The target is the transcription regulator PadR N-terminal domain-containing protein from the Bacteroidota/Chlorobiota group.

Here is its sequence: MYICHMYSSELIKGTLKTIVLNLLKEQGRMYGYEITQRVKELTDEKIQITEGALYPTLHSLEKQGQLKTEKEYIGKRVRKYYSLTEEGKVMADERVNEFADFINTMKFLLDLKGGINNA

And here is our starting binder, a nanobody: EVQLVESGGGLVQPGGSLRLSCAASGRSISTDFMAWYRQAPGKGRELVAGITANGSTIYADSVKGRFTISRDNAKNTLYLQMNSLRPEDTAVYYCAAGDLRHGYHSPRDPSAYDYWGQGTLVTVSS

Computed backbone of the complex, before any changes:
């Protein structure tokens, strides 16, 4: 299964962990389907993460000690919630800060080539 | 040149308190991930506490609830408040800074830090 997205795969490669960590930092605990729906909403449907792409990422982050899980019973069904550990909060900050610095660097480079337009 | 200089170490009785300071010069630490590490005799360096530029913190399990990391970006200084000190806290304490431009790593990975202080000795003994 693939991440469903409107951007080229080269533009969004390696961003899924950063997206998940930041979303959980800002929103609190979430279960898997909820994560997919919130990303879709926040990106105006430009990023649509499949559960097949999401769950391996969640598993990896949990094994790395960056997520913790809680089970909640809804009738006889079990819903698995994900939230950040203390280490996960630190890693969320670090990944987002690096990505923000990259964006600002590229914005500056591209604005120099295209000129400066004030709003 | 970038320097990190620790101070505030010393001899203290069990149950006592100390406040460590790490004065940085040669660059601003405002965007750095900052950490305190310690090294007891015959052991490797271990993370004690870390703090992101955004204020998120991490602590070693052995110091949670007793130690508090903080930063003062205006003074370009990192702090470690150590309360309820125990003999096992005896170590050389090091200040470390991770430069955002070198990517991200696990906060418990010493290779993630670009700058290190020379350390300040903390001895907890009767």
């Amino acid at each position: 299964m693939y991440i469903c997205h409107m951007y080229s795969s080269e533009l969004i490669k390696g961003t899924l962990k950063t997206i998940v960590l930041n979303l959980l930092k800002e929103q609190g605990r979430m279960y898997g389907y909820e994560i997919t729906q919130r990303v879709k909403e926040l990106t105006d449907e430009k990023i649509q993460i499949t559960e097949g792409a999401l769950y391996p990422t969640l598993h990896s982050l949990e094994k790395q000690g960056q997520l913790k899980t809680e089970k909640e019973y809804i009738g006889k069904r079990v819903r698995k919630y994900y939230s950040l550990t203390e280490e996960g909060k630190v890693m969320a900050d670090e990944r987002v800060n690096e990505f923000a610095d990259f964006i600002n660097t590229m914005k500056f480079l591209l604005d120099l080539k295209g000129g400066i337009n004030n709003a | 040149e970038v320097q990190l200089v620790e101070s505030g170490g010393g001899l203290v009785q069990p149950g006592g308190s100390l406040r460590l300071s790490c004065a940085a010069s040669g660059r601003s630490i405002s965007t750095d991930f900052m950490a305190w590490y310690r090294q007891a005799p015959g052991k490797g360096r271990e993370l004690v506490a870390g703090i992101t530029a955004n204020g998120s913190t991490i602590y070693a399990d052995s110091v949670k609830g007793r130690f508090t990391i903080s930063r003062d970006n205006a003074k370009n200084t990192l702090y470690l408040q150590m309360n309820s000190l125990r003999p096992e806290d005896t170590a050389v304490y090091y200040c470390a800074a991770g430069d955002l431009r070198h990517g991200y790593h696990s906060p418990r990975d010493p290779s993630a830090y670009d700058y290190w202080g020379q350390g300040t000795l903390v001895t907890v003994s009767s």

Every structure we discuss is a prediction, and every effect on binding is computed from the modelled interface rather than measured.

## Tyrosine at 58

Our first mutant has tyrosine in place of Ile58, in the binder's CDR2. The isoleucine rests against Glu86, Glu87 and Val90 on a target helix.

This swap is predicted to be harmful. The mutant has no reliable modelled position on the target, so we have no new contacts to read. Perhaps an aromatic ring is too bulky for the space. We stay with the starting design.

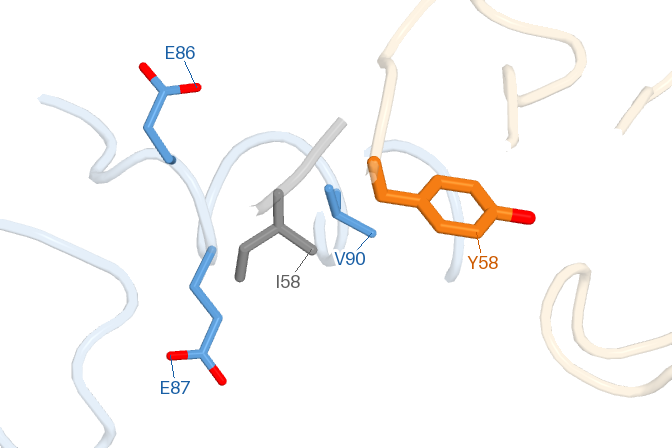
Tyrosine (orange) in place of the binder's Ile58 (gray), with target residues Glu86, Glu87 and Val90 in blue. Throughout, dashed lines are the polar contacts of just the one model drawn; a bond that most other predictions lack is treated as absent in the text.

## Threonine at 100

Now to CDR3, with threonine in place of Leu100. The leucine lies against three polar target residues, Asn97, Glu98 and Asp101.

The change is predicted to be harmless, but it brings no gain and isn't kept. Threonine only grazes the target's Glu94, Asn97 and Glu98, while the binder's Arg101 comes to rest on target Asp101. That neighbour may make up for the lost packing.

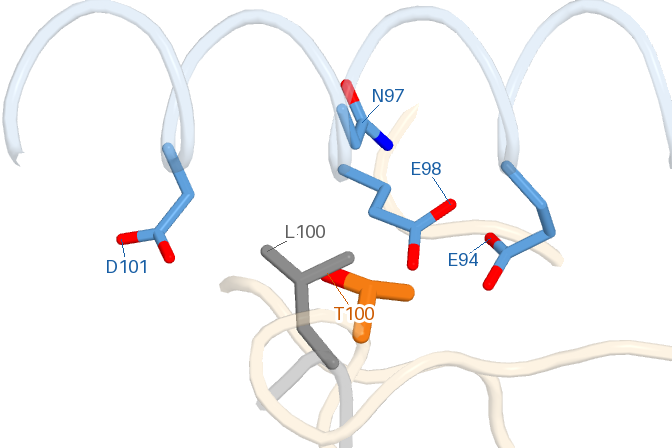
Threonine in place of Leu100, with target Glu94, Asn97, Glu98 and Asp101.

## Arginine at 59

What about arginine in place of Tyr59? This CDR2 tyrosine makes only glancing contact with the target's Glu86.

It is predicted to be harmful, and the modelled complex is too uncertain to tell us why. You might expect a positive side chain to suit a nearby glutamate, but proximity doesn't guarantee the geometry for a salt bridge. Tyr59 stays.

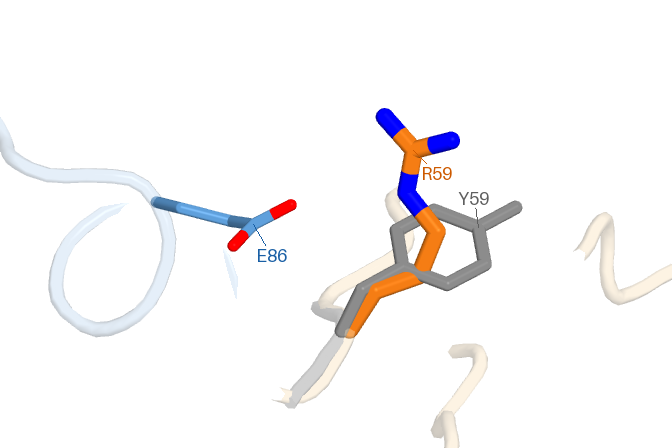
Arginine in place of Tyr59, laid onto the earlier design's pose, with target Glu86.

## Threonine at 56

Next we have threonine in place of Ser56, also in CDR2. The serine sits against the target's Lys89 and Val90 and hydrogen bonds to its Asp93.

This one is predicted to be very helpful. Notice that threonine has the same partners, hydrogen bond included, so the contacts alone don't explain the gain. It keeps the hydroxyl and adds a methyl group, which may fit more snugly against the helix or hold the hydroxyl steady. This mutant becomes the best design so far.

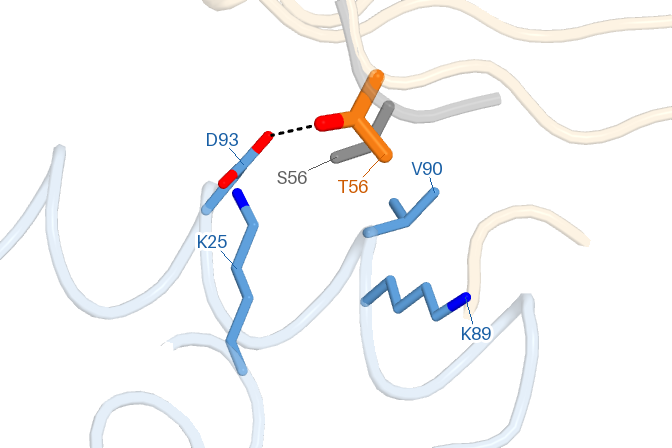
Threonine in place of Ser56, with target Lys25, Lys89, Val90 and Asp93.

## Leucine at 104

With Thr56 carried forward, consider leucine in place of Tyr104 in CDR3. The tyrosine leans on the target's Met91 and Arg95 and hydrogen bonds to that arginine.

The swap is predicted to be helpful, even though those contacts go and leucine lies against target Glu94 instead. Possibly the smaller side chain lets the loop settle more comfortably, and an exposed hydrogen bond can be worth little when water competes for it. Leu104 joins Thr56 in the best design so far.

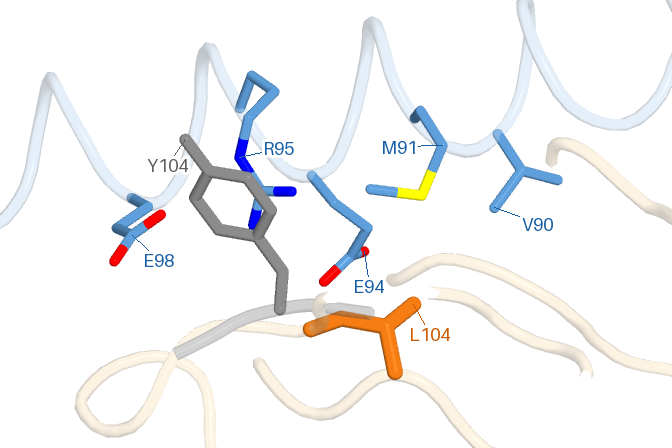
Leucine in place of Tyr104, with target Met91, Glu94 and Arg95 among the residues drawn.

## Alanine at 56

Here is alanine in place of Thr56. Recall that this CDR2 threonine touches the target's Lys89 and Val90 and hydrogen bonds to its Asp93.

Alanine is predicted to be very harmful. It retains only the contact with Val90, having no hydroxyl to offer Asp93. Put serine, threonine and alanine side by side, and a reasonable reading is that the hydroxyl matters and the extra methyl improves the fit. We keep threonine.

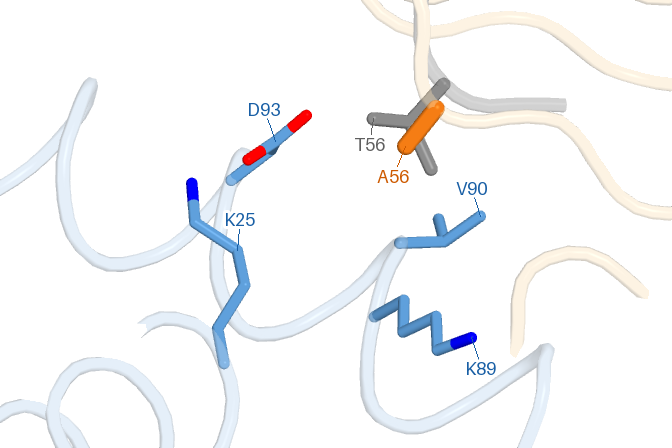
Alanine in place of Thr56, with target Lys25, Lys89, Val90 and Asp93.

## Proline at 58

This mutant carries proline in place of Ile58, the CDR2 residue lying across the target's Glu86, Glu87 and Val90.

It is predicted to be severely harmful, and no trustworthy arrangement of the complex emerges. Proline restricts the backbone and removes its amide hydrogen, so it may distort this stretch of the binder as well as giving up the isoleucine's packing. The swap is dropped.

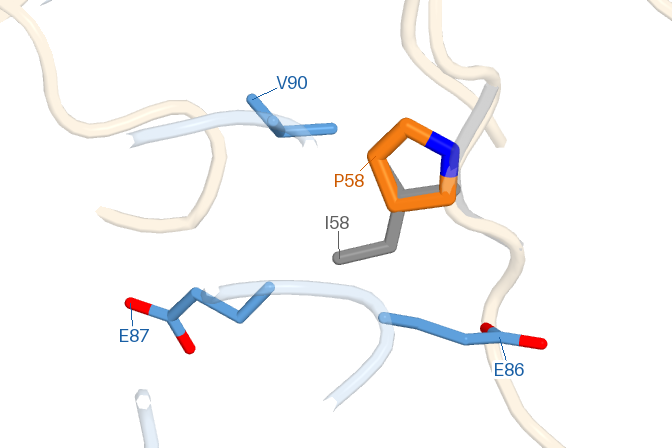
Proline in place of Ile58, laid onto the earlier design's pose, with target Glu86, Glu87 and Val90.

## Lysine at 103

Back in CDR3, we have lysine in place of Gly103. The glycine just brushes the target's Arg95 and Glu98.

The prediction is that this is very harmful, and it leaves the binder's placement unresolved. Glycine can take backbone angles that other residues find costly, so the loop may need that freedom, or may lack room for a long side chain. Glycine remains.

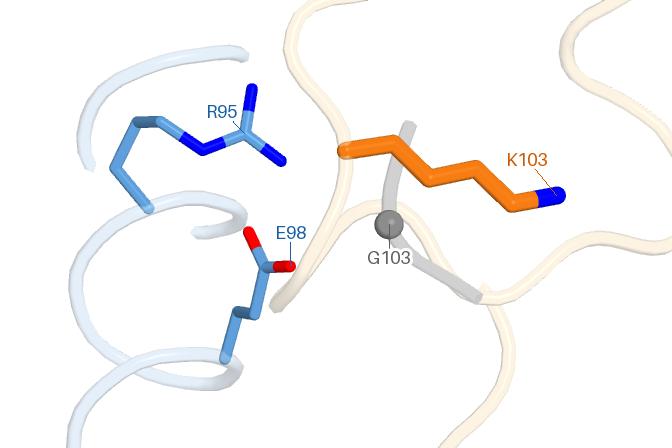
Lysine in place of Gly103, laid onto the earlier design's pose, with target Arg95 and Glu98.

## Arginine at 98

Now take arginine in place of the binder's Gly98. This glycine, near the start of CDR3, has no consistent contact with the target.

Arginine here is predicted to be helpful. It forms a salt bridge with the target's Glu94, and the binder's Leu104 gains contact with target Arg95. The likely benefit is that a long, positive side chain reaches an acid that glycine cannot. The best design so far now carries Thr56, Arg98 and Leu104.

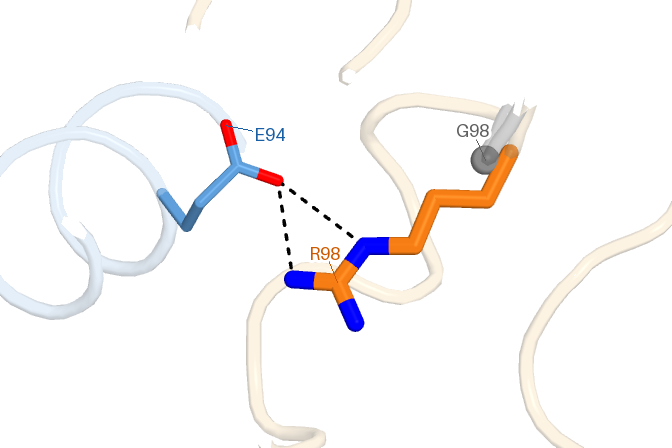
Arginine in place of the binder's Gly98, with target Glu94.

## Tyrosine at 33

Let's move to CDR1, with tyrosine in place of Phe33. The phenylalanine ring presses against the target's Val90 and Glu94.

Adding that hydroxyl is predicted to be harmful. The ring keeps both partners, and the binder's Arg101 and Leu104 gain contacts with target Asp101 and Glu94, respectively. However, a backbone hydrogen bond that binder Tyr59 by now makes to target Glu86 is lost. The hydroxyl may be awkward to bury, nudging the binder aside. We keep phenylalanine.

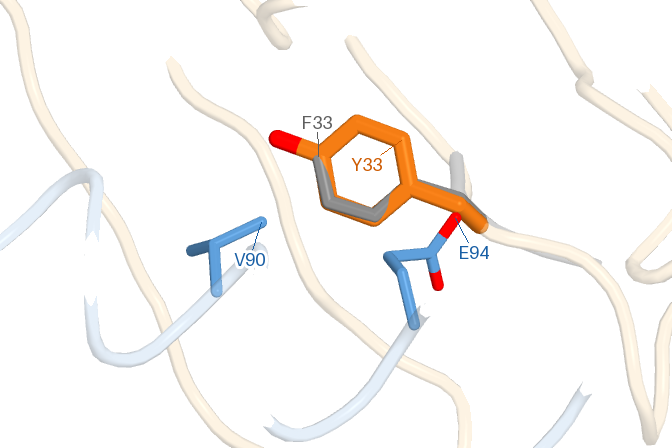
Tyrosine in place of Phe33, with target Val90 and Glu94.

## Lysine at 101

The next swap puts lysine in place of Arg101. This CDR3 arginine only skims the target's Glu98 and Asp101.

Although the charge is preserved, the mutant is predicted to be harmful. Lysine keeps just a faint contact with Glu98, while the binder's Leu100 picks up target Asn97. Such small shifts don't clearly explain the result, though arginine's broader charged group may serve two acids better. Arg101 is retained.

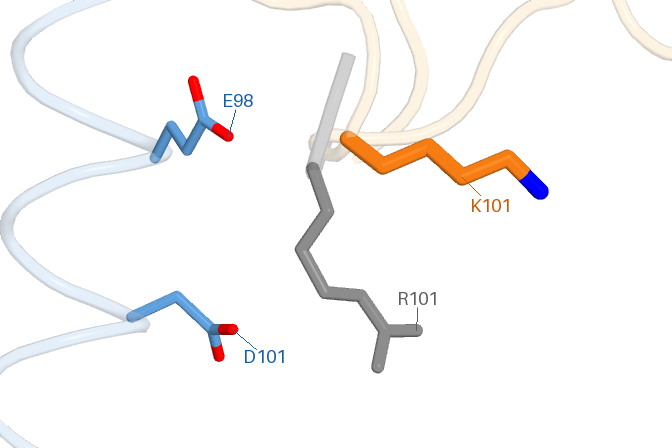
Lysine in place of the binder's Arg101, with target Glu98 and Asp101.

## Histidine at 59

We return to CDR2 for histidine in place of Tyr59. In the best design so far, this tyrosine's backbone hydrogen bonds to the target's Glu86.

Histidine is predicted to be harmless, and it makes the same bond, which needs no particular side-chain atom. Since arginine fares worse here in the starting design, a ring may help support the local structure. With nothing gained, tyrosine stays.

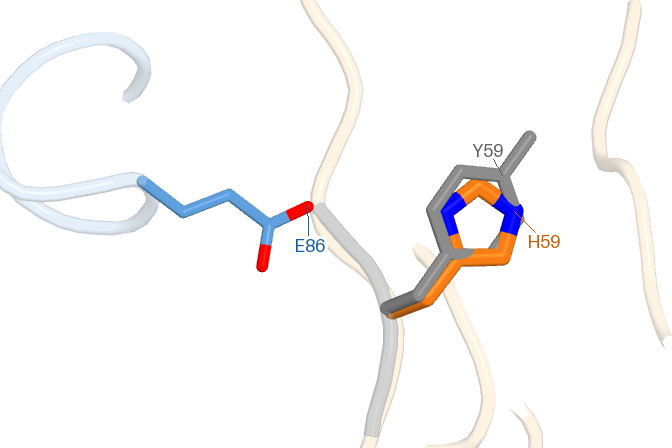
Histidine in place of Tyr59, with target Glu86.

## Leucine at 58

One residue back, we have leucine in place of Ile58. The isoleucine still meets the target's Glu86, Glu87 and Val90.

This exchange is predicted to be harmless, though no improvement, and it isn't carried forward. Leucine touches both glutamates but loses Val90, and the bond from binder Tyr59 to target Glu86 also goes. Set beside tyrosine and proline, this suggests that a medium-sized aliphatic residue with an ordinary backbone matters more than the exact contacts.

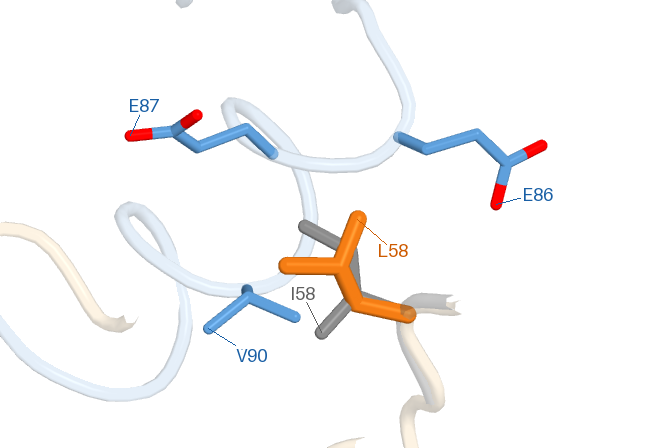
Leucine in place of Ile58, with target Glu86, Glu87 and Val90.

## Proline at 100

Now consider proline in place of Leu100. At this stage the CDR3 leucine rests on the target's Asp101.

The effect is predicted to be harmful. Proline contacts target Glu94 instead, and the binder's Tyr59 loses its backbone bond to target Glu86. Because threonine is tolerated here in the starting design, the trouble probably lies more in proline's constrained backbone than in its smaller size. Leucine stays.

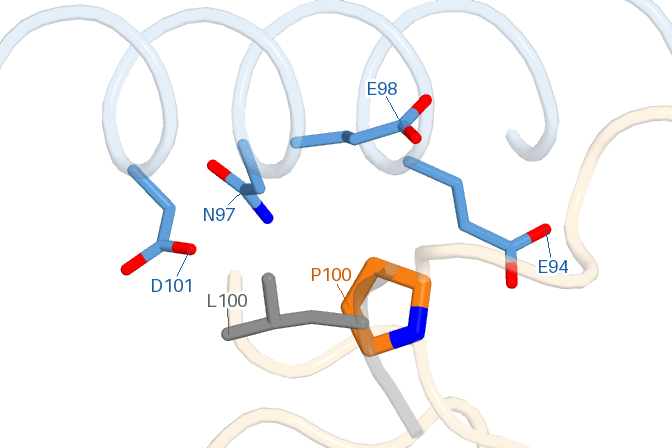
Proline in place of Leu100, with target Glu94, Asn97, Glu98 and Asp101.

## Arginine at 106

Further along CDR3 comes arginine in place of Ser106. The serine hydrogen bonds to the target's Glu87.

This mutant is predicted to be harmful. Arginine does form a salt bridge with Glu87 and a hydrogen bond to the backbone of target Gln64, but the binder's Pro107 comes away from target Val90. The new polar contacts may not repay the loss of that hydrophobic packing. We hold on to serine.

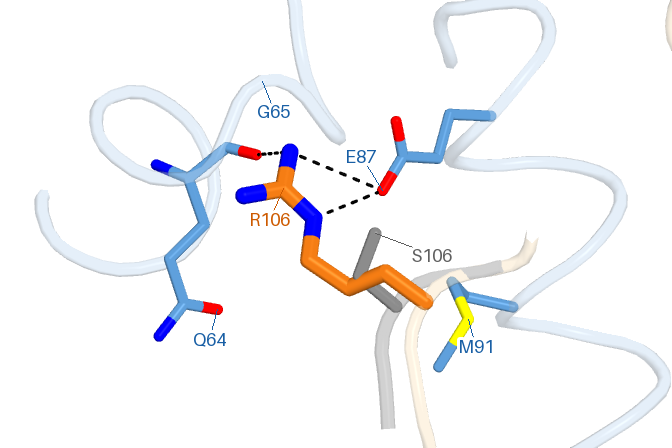
Arginine in place of Ser106, with target Gln64, Gly65, Glu87 and Met91.

## Histidine at 103

Here we have histidine in place of Gly103. In the best design so far, this CDR3 glycine hydrogen bonds through its backbone to the target's Glu98.

The swap is predicted to be harmful and is set aside. Histidine loses that bond and hardly reaches target Glu94. The binder's Leu100 gains target Asn97, but its Tyr59 loses the bond to target Glu86 and its Pro107 leaves target Val90. As with lysine, a large side chain seems to disturb a loop shape that glycine allows.

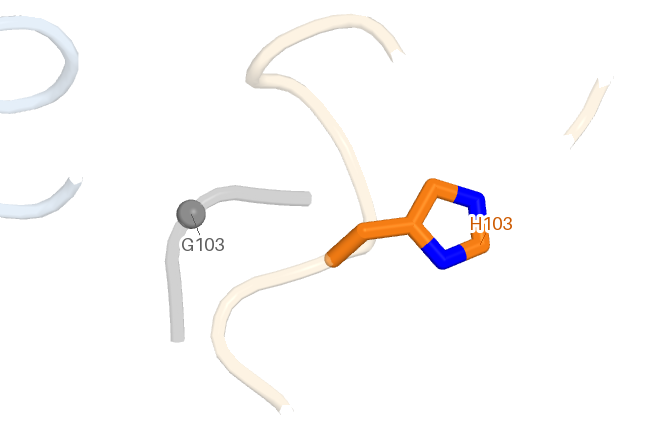
Histidine in place of Gly103, with the old binder laid onto the new pose and no target residue near enough to draw.

## The design and its lessons

So the best design overall has threonine in place of Ser56, arginine in place of Gly98 and leucine in place of Tyr104. Together they are predicted to be very helpful relative to the start, and the interface is modelled with confidence.

Here is its sequence: EVQLVESGGGLVQPGGSLRLSCAASGRSISTDFMAWYRQAPGKGRELVAGITANGTTIYADSVKGRFTISRDNAKNTLYLQMNSLRPEDTAVYYCAARDLRHGLHSPRDPSAYDYWGQGTLVTVSS

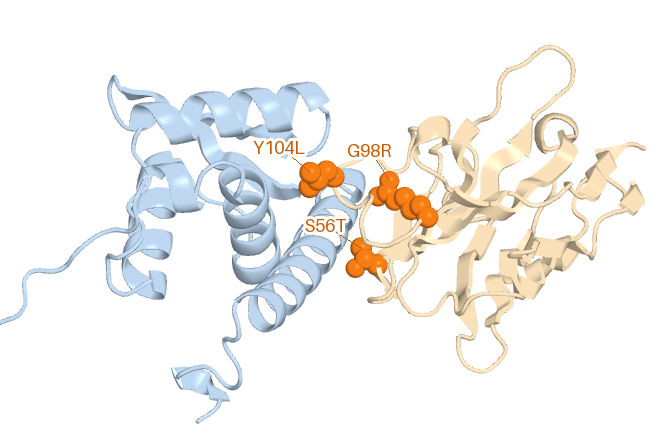
The whole final complex, with the target pale blue, the binder pale orange and the side chains that differ from the start as orange spheres.

What does this target want? It offers a largely acidic helical surface with a small hydrophobic patch at Val90 and Met91. The predictions favor covering that patch with the binder's nonpolar Phe33 and Pro107, with isoleucine or leucine alongside at 58. They also favor leucine over tyrosine at binder position 104, next to target Arg95.

Around the patch, they favor well-placed partners for the acids. The binder's Thr56, the largest predicted gain, joins its Thr52 in hydrogen bonding to target Asp93, while its Asn54 bonds to target Asn97. Binder Lys64, Arg108 and Arg98 form salt bridges with target Glu86, Glu87 and Glu94, respectively. Binder Ser106 also bonds to Glu87, and the backbones of binder Tyr59 and Gly103 bond to target Glu86 and Glu98.

On the binder, the predictions argue against alanine at 56, proline at 58 or 100, tyrosine at 33 or 58, lysine at 101 and large residues at 103. And even on this acidic surface, added positive charge has to fit: they favor arginine at 98, but disfavor it at 59 and 106.